The target is a bacterial protein containing a metallo-beta-lactamase domain. The site on it comprises a helix, the loop that follows, and neighboring parts of the fold.

Target sequence: MEDCYQVYAVQYGHHDRTASANFVGGDPHDRPMPLDYFVWAIVGDHGTYILDTGFDAAMGIKRNRQLVRPVNEGLKTIGIDAAAVSDVIISHMHFDHAGNHAMFPQARYHVQDAEMAYCTGRCMCHEPLRHAYEPGDVQAMIGRLFDGRLQFHDGDSELAPGLTLHRVGGHTRGLQVVRVKTRRGWVVLGSDAAHLYANFEQARPFPSFDSMTDMLFGFERMRELASSENHIIPGHDPLVLSRYPLARDGVAGVVRLDAEPAS

Starting nanobody (VHH): EVQLVESGGGLVQPGGSLTLSCAASGSIFIIQAAAWYRQAPGKKRELVAGIYRNGNAVYADSVKGRFTISRDNAKNSVYLQMNSLRAEDTAVYYCAVSIDYTGDFLHWGQGTLVTVSS

Here is the predicted structure of the unmutated complex.
Amino acid sequence: MEDCYQVYAVQYGHHDRTASANFVGGDPHDRPMPLDYFVWAIVGDHGTYILDTGFDAAMGIKRNRQLVRPVNEGLKTIGIDAAAVSDVIISHMHFDHAGNHAMFPQARYHVQDAEMAYCTGRCMCHEPLRHAYEPGDVQAMIGRLFDGRLQFHDGDSELAPGLTLHRVGGHTRGLQVVRVKTRRGWVVLGSDAAHLYANFEQARPFPSFDSMTDMLFGFERMRELASSENHIIPGHDPLVLSRYPLARDGVAGVVRLDAEPAS
Amino acid sequence: EVQLVESGGGLVQPGGSLTLSCAASGSIFIIQAAAWYRQAPGKKRELVAGIYRNGNAVYADSVKGRFTISRDNAKNSVYLQMNSLRAEDTAVYYCAVSIDYTGDFLHWGQGTLVTVSS
């Protein structure tokens, strides 16, 4: 039996930035180039999986990232009750991916060994490496471990038929991407393996990383995992919202990634 | 260094109104995001309202419709209009601002007490 998933991008946040802030070495044609913030829904016959949890209003103010719509409200527009979700995949433990830890009270969480080791280890003694982590989010995940609600993964693993997890590192040591079988082929949800399409399309890394080498090789890895370059989804690019059709007419900020993109 | 001075707190009866003000001063800066937090005795500090540089605002559910946050960028000032006050609004109110473009750090005021009682 071949399993195919519906895949959604669900915008929850926004951050005005310039091109020079988004690329190593800056940008000679500096211009507005904002980031958007997403969680991702993966819906199939065997269940619903949520990739990342976002941040809440208090964290949005603290970190100066606009909360456009609470994550649970965005999920509700496609019929998903966050309180009933049984599985959450965490790409990495930064504040904008692991920040709504109370929103999914029934979920089992899926995290790479390397990510938990990174955010609880000696690297966090260095401010540039700990900068985007919140101790409260890390503490909550440790609580889930002791409650039996944390599943560790080590590199590559299959979570369900047509749904696989792959550590690529780069941005953080244990960052993982998610490979999902859909009606149009294998979609790779890259999260922060790349912030923007330009990062992997032009081999222009973004300036927040544990390892630039792993980030650059992560771009290549995503191409190997995806059916085509058009199946790779970056973590923070507003172009995701313009390239893919709305999931529901009249509902902004939620698009279908299992549909063919516009060029 | 940014210094924040809150004002406008005090004693008010239920159903009354107060305006809190927060003036930011110091070196040259632009307020990126600003917020009012409150802490009641025995409770955790909680976000009441926040406002971004572009004027978009967020509110706690408990104050939505009753409180309005605003900002005056020329004066580096942030305001909280509190209407229809209730006993549960009694708390020390703190102003907080971010001046970093990336927004990864809040600067805090010393707080102003609001007491809502007969």

Nothing here has been measured: structures and binding effects alike are computed predictions.

At the start, the binder's Leu47, Tyr52, Val58 and Leu106 lie along the target's helix and loop, from Ala57 to Gln66, while CDR3 also reaches target His131. Each variant is made from the best design so far, the incumbent, and compared with it.

T102S removes a methyl group from CDR3's Thr102, whose backbone hydrogen-bonds to target Arg65. The variant is predicted to associate about as readily as the incumbent, which stays. Serine keeps the bond, as expected for a contact made through the main chain.

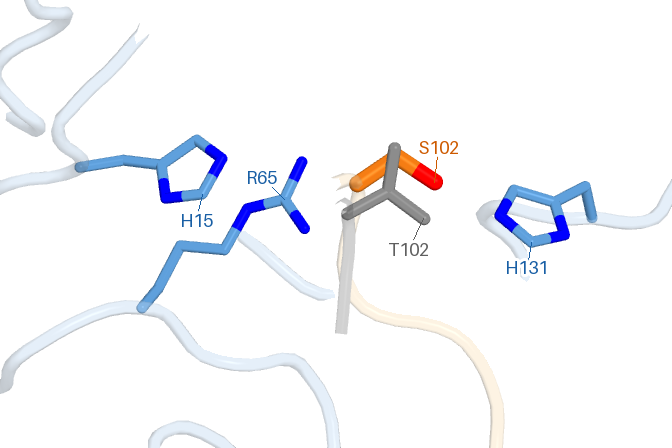
T102S, with the old side chain in gray, the new one in orange, and target His15, Arg65 and His131 in blue. Here and below, any dashes link polar atoms that lie close in one sampled model; a bond that most other predictions lack is treated as absent in the text.

Y52K replaces a CDR2 tyrosine that rests against target Gly60, Ile61, Asn64, Arg65 and Gln66 and hydrogen-bonds to the Arg65 backbone. Placed in the incumbent, it shifts predicted binding sharply for the worse and is dropped. No reliable bound arrangement emerges. A flexible, charged lysine probably cannot replace the broad ring that spans helix and loop.

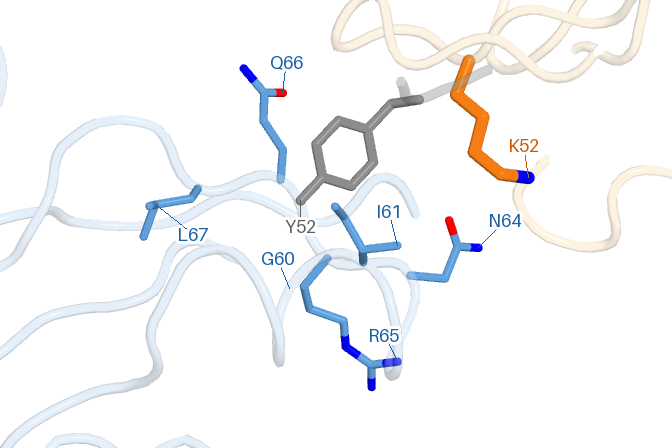
Y52K with target Gly60, Ile61 and Asn64 through Leu67.

G50Y puts a ring on CDR2's Gly50, which only grazes target Ile61. Taken alone, this variant is predicted to bind far less tightly, so glycine stays. The complex cannot be placed with confidence; plausibly there is no room for tyrosine beside the helix.

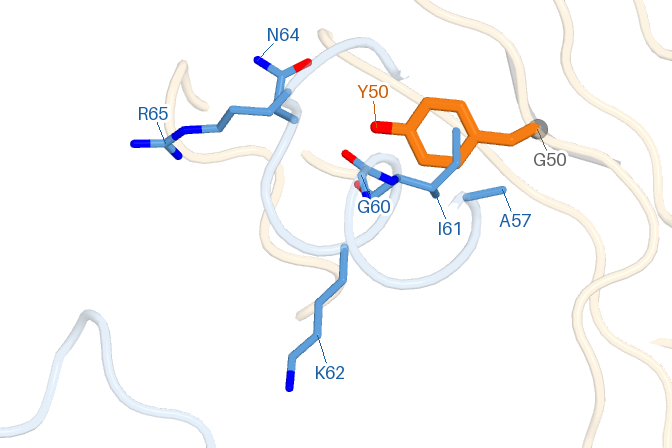
G50Y laid onto the earlier pose, with target Ala57, Gly60, Ile61, Lys62, Asn64 and Arg65.

S98T adds a methyl group to CDR3's Ser98, which is in marginal contact with target Asn64. With it, the binder is expected to bind more tightly, and the variant becomes the incumbent. Thr98 sits against Asn64, suggesting that the branched side chain closes a small gap.

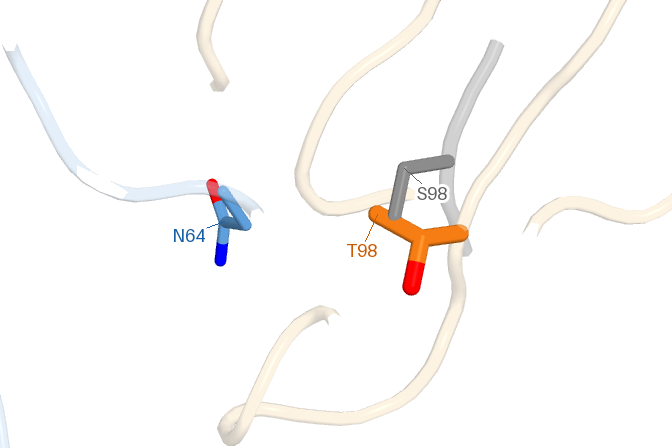
S98T beside target Asn64.

A33V enlarges CDR1's Ala33, which also meets target Asn64. With the incumbent as baseline, it raises predicted affinity and is carried forward. Val33 touches both Asn64 and target Ile61. Binder Leu47 also gains Ile61, though binder Leu106 leaves target Lys62. Better burial of the hydrophobic isoleucine is the likely benefit.

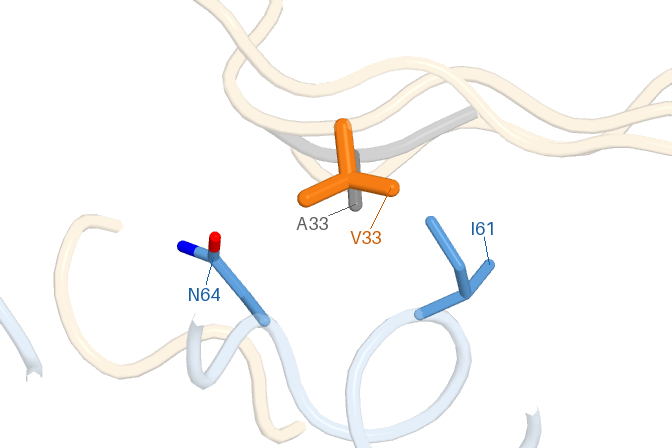
A33V with target Ile61 and Asn64.

D100H exchanges CDR3's Asp100, which just brushes target Asn64, for histidine. Following this mutation, modelled binding is about as tight as before, and the incumbent stands. His100 is equally peripheral, which may explain the tolerance. Elsewhere, binder Asp104 gains a salt bridge to target Arg63, and binder Val58 loses target Ala57.

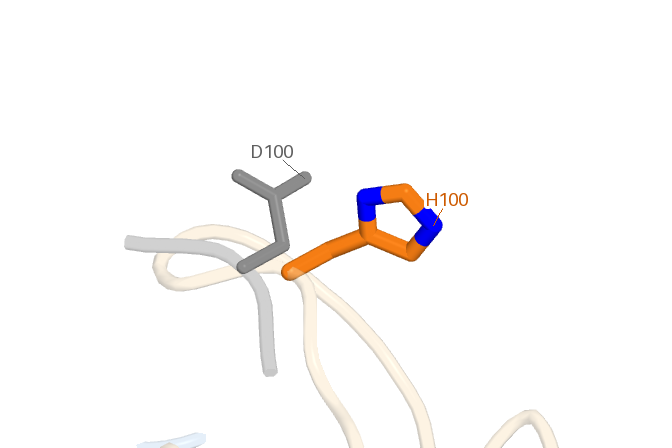
D100H, with no target residue near enough to draw.

V33N puts a polar amide where binder Val33 contacts target Ile61 and Asn64. The variant is predicted to associate less readily and is set aside. Asn33 still touches Ile61 and hydrogen-bonds to the target backbone at Gly60 and Arg65, while binder Gln32 and Thr98 gain contacts with Asn64. However, binder Tyr52 loses its packing against Gly60 and its bonds to the Gly60 and Ile61 backbone. The new polar contacts apparently do not repay that disturbance.

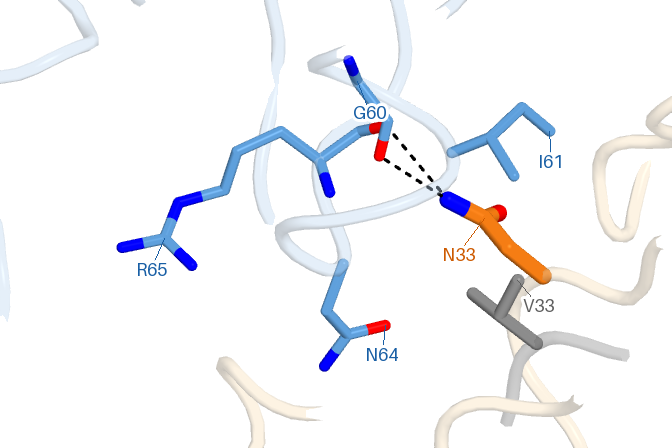
V33N with target Gly60, Ile61, Asn64 and Arg65.

D104Y replaces CDR3's Asp104, which forms a salt bridge with target Arg65 and both touches and hydrogen-bonds to target His131. Introduced into the incumbent, it leaves predicted binding about where it was and is not adopted. Tyr104 lies against target Arg63 and His131, and binder Phe105 reaches target Glu127 and His131. Added packing may offset the lost polar bonds.

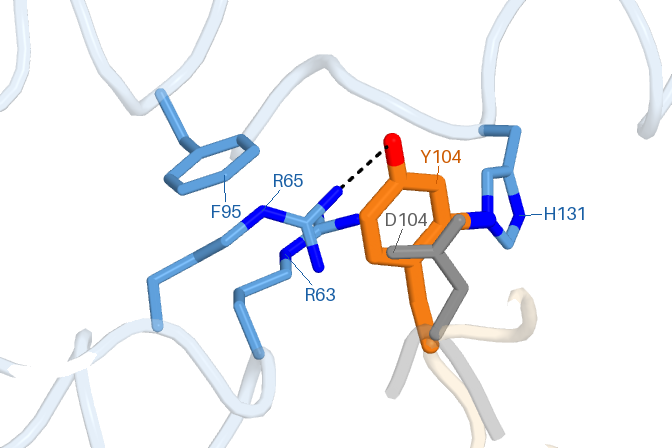
D104Y with target Arg63, Arg65, Phe95 and His131.

G103W adds an indole to CDR3's Gly103, which skims the target from Lys62 to Arg65. On its own, this variant is expected to bind less tightly, and glycine is retained. Trp103 makes only glancing contact with target His15. Binder Asp104 trades packing against target His131 for Arg63, and binder Leu106 regains target Lys62. The bulk seems to shift the loop without finding a pocket.

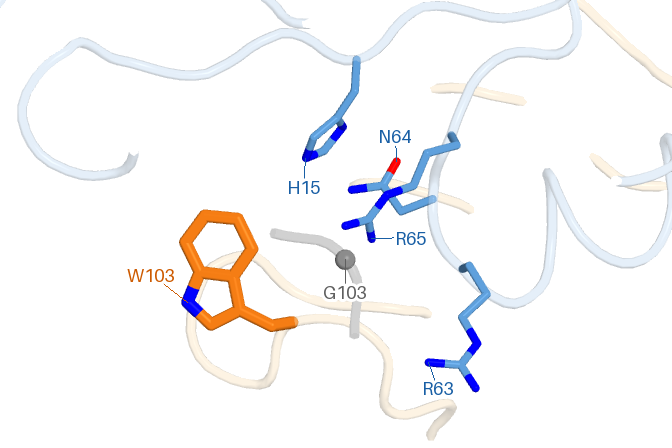
G103W with target His15, Arg63, Asn64 and Arg65.

V33W puts tryptophan where binder Val33 meets target Ile61 and Asn64. With it, the binder is expected to bind much less tightly, so valine remains. No dependable complex is obtained. A space that suits valine is probably too small for an indole.

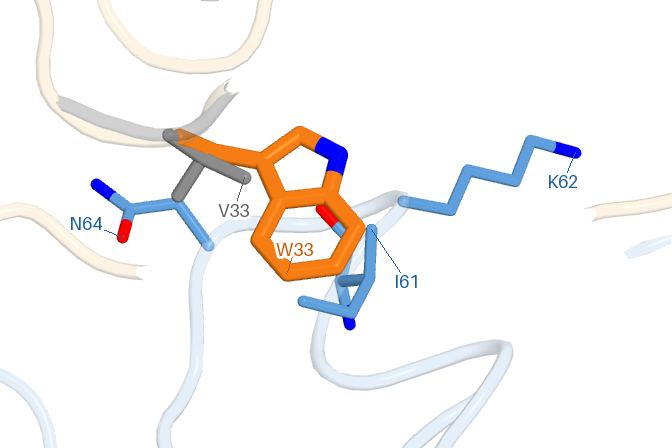
V33W laid onto the earlier pose, with target Ile61, Lys62 and Asn64.

D104H substitutes histidine for the binder aspartate that engages target Arg65 and His131. Relative to the incumbent, computed affinity stays near baseline, and aspartate is kept. His104 preserves the packing and hydrogen bond with His131 but lacks the salt bridge, which again appears dispensable. Binder Val58 also loses target Ala57.

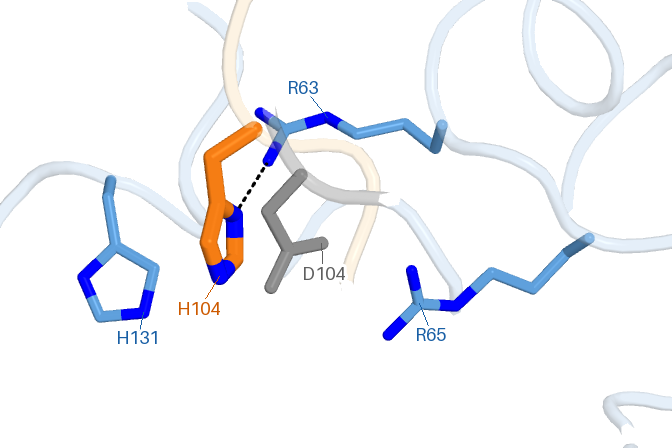
D104H with target Arg63, Arg65 and His131.

G50I/T102N/D104Q alters the binder's Gly50, at the edge of target Ile61; Thr102, backbone-bonded to target Arg65; and Asp104, paired with target Arg65 and His131. Following these mutations, the binder is predicted to bind far less tightly, and none is kept. The pose is too uncertain to assign contacts. Crowding at position 50 would fit the G50Y result, but the three effects cannot be separated.

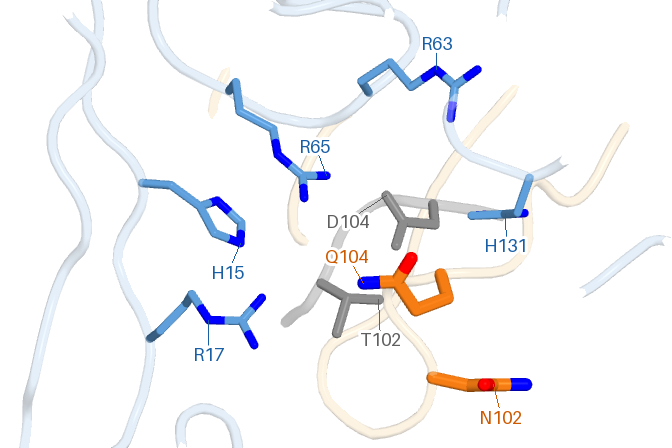
T102N and D104Q laid onto the earlier pose, with target His15, Arg17, Arg63, Arg65 and His131.

Y101L/T102S/F105Y changes three CDR3 residues. The backbones of Tyr101 and Thr102 hydrogen-bond to target His15 and Arg65, respectively, while Phe105 has no consistent contact. The variant is predicted to associate more readily and becomes the incumbent. Leu101 keeps the His15 bond, adds a backbone bond to target Asn64 and touches target Asp16. Ser102 now lies against target Arg17 and bonds to it through its own backbone, while Tyr105 remains unengaged.

Nearby, the backbone of binder Gly103 bonds to Asn64, binder Thr98 renews its packing there, and binder Asp104 meets target Arg63. The loop seems to settle into a better fit. No single mutation can be credited, although T102S alone made little difference earlier.

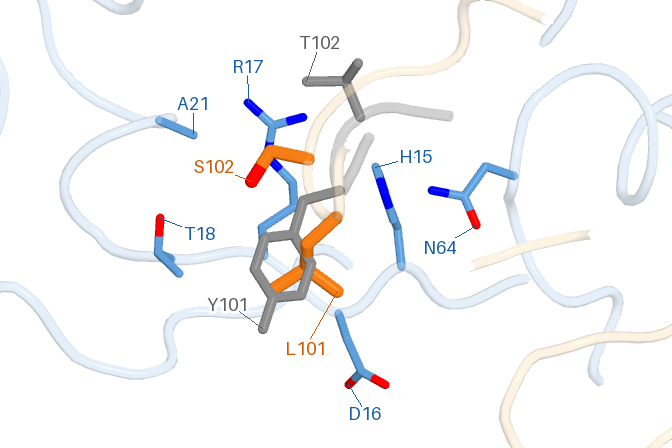
Y101L and T102S with target His15 through Thr18, Ala21 and Asn64.

L101G strips the side chain from binder Leu101, which touches target Asp16 and makes backbone bonds to target His15 and Asn64. Placed in the incumbent, it shifts modelled binding unfavorably and is discarded. Gly101 holds no lasting contact, binder Ser102 loses target Arg17, and binder Thr98 loses Asn64. A side chain here probably helps hold the backbone in its bonding shape.

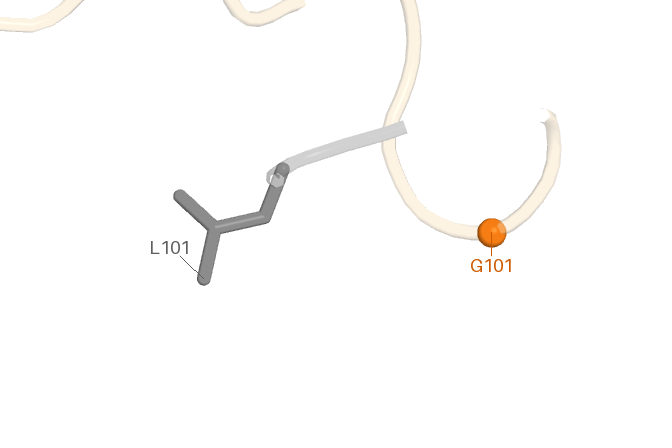
L101G, with the old binder laid onto the new pose and no target residue near enough to draw.

G103L adds a side chain to binder Gly103, whose backbone now bonds to target Asn64. Taken alone, the variant is predicted to bind less tightly and is not kept. Leu103 finds no steady partner, binder Leu101 loses its bonds to target His15 and Asn64, and binder Thr98 also parts from Asn64. Together with G103W, this suggests that the loop needs glycine's small size or backbone freedom.

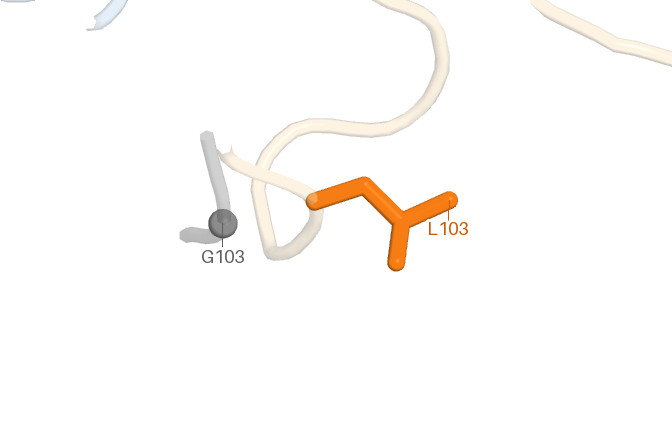
G103L, with no target residue close enough to show.

The best design overall is A33V/S98T/Y101L/T102S/F105Y. It is predicted to bind far better than the starting nanobody, with a confidently modelled interface.

Final sequence: EVQLVESGGGLVQPGGSLTLSCAASGSIFIIQVAAWYRQAPGKKRELVAGIYRNGNAVYADSVKGRFTISRDNAKNSVYLQMNSLRAEDTAVYYCAVTIDLSGDYLHWGQGTLVTVSS

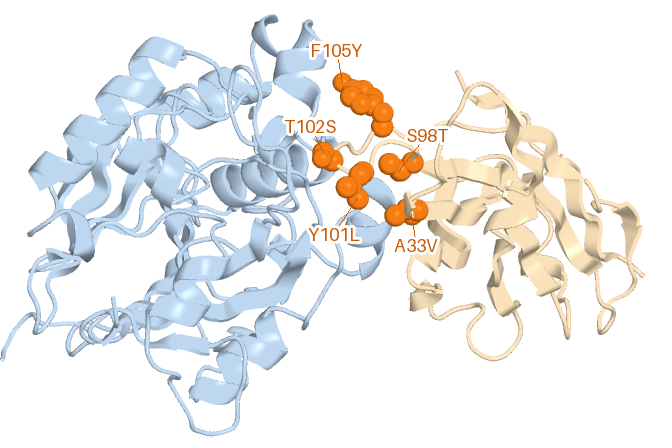
The final complex, with the target in pale blue, the binder in pale orange and side chains that differ from the start as orange spheres.

The predictions favor a binder that fits closely around target Ile61 and Asn64. On the binder, that means Tyr52 for aromatic packing and hydrogen bonds to the target backbone, a compact hydrophobic valine at 33 and a threonine at 98, with Leu47, Val58 and Leu106 lining the helix. In CDR3 they favor Leu101, Ser102 and Gly103, whose backbone bonds reach target His15, Arg17 and Asn64. Binder position 104 is more permissive, with aspartate, histidine and tyrosine all reaching target His131. The changes to avoid are bulk at binder Gly50 or Gly103, lysine at 52, a polar amide or large ring at 33, and glycine at 101.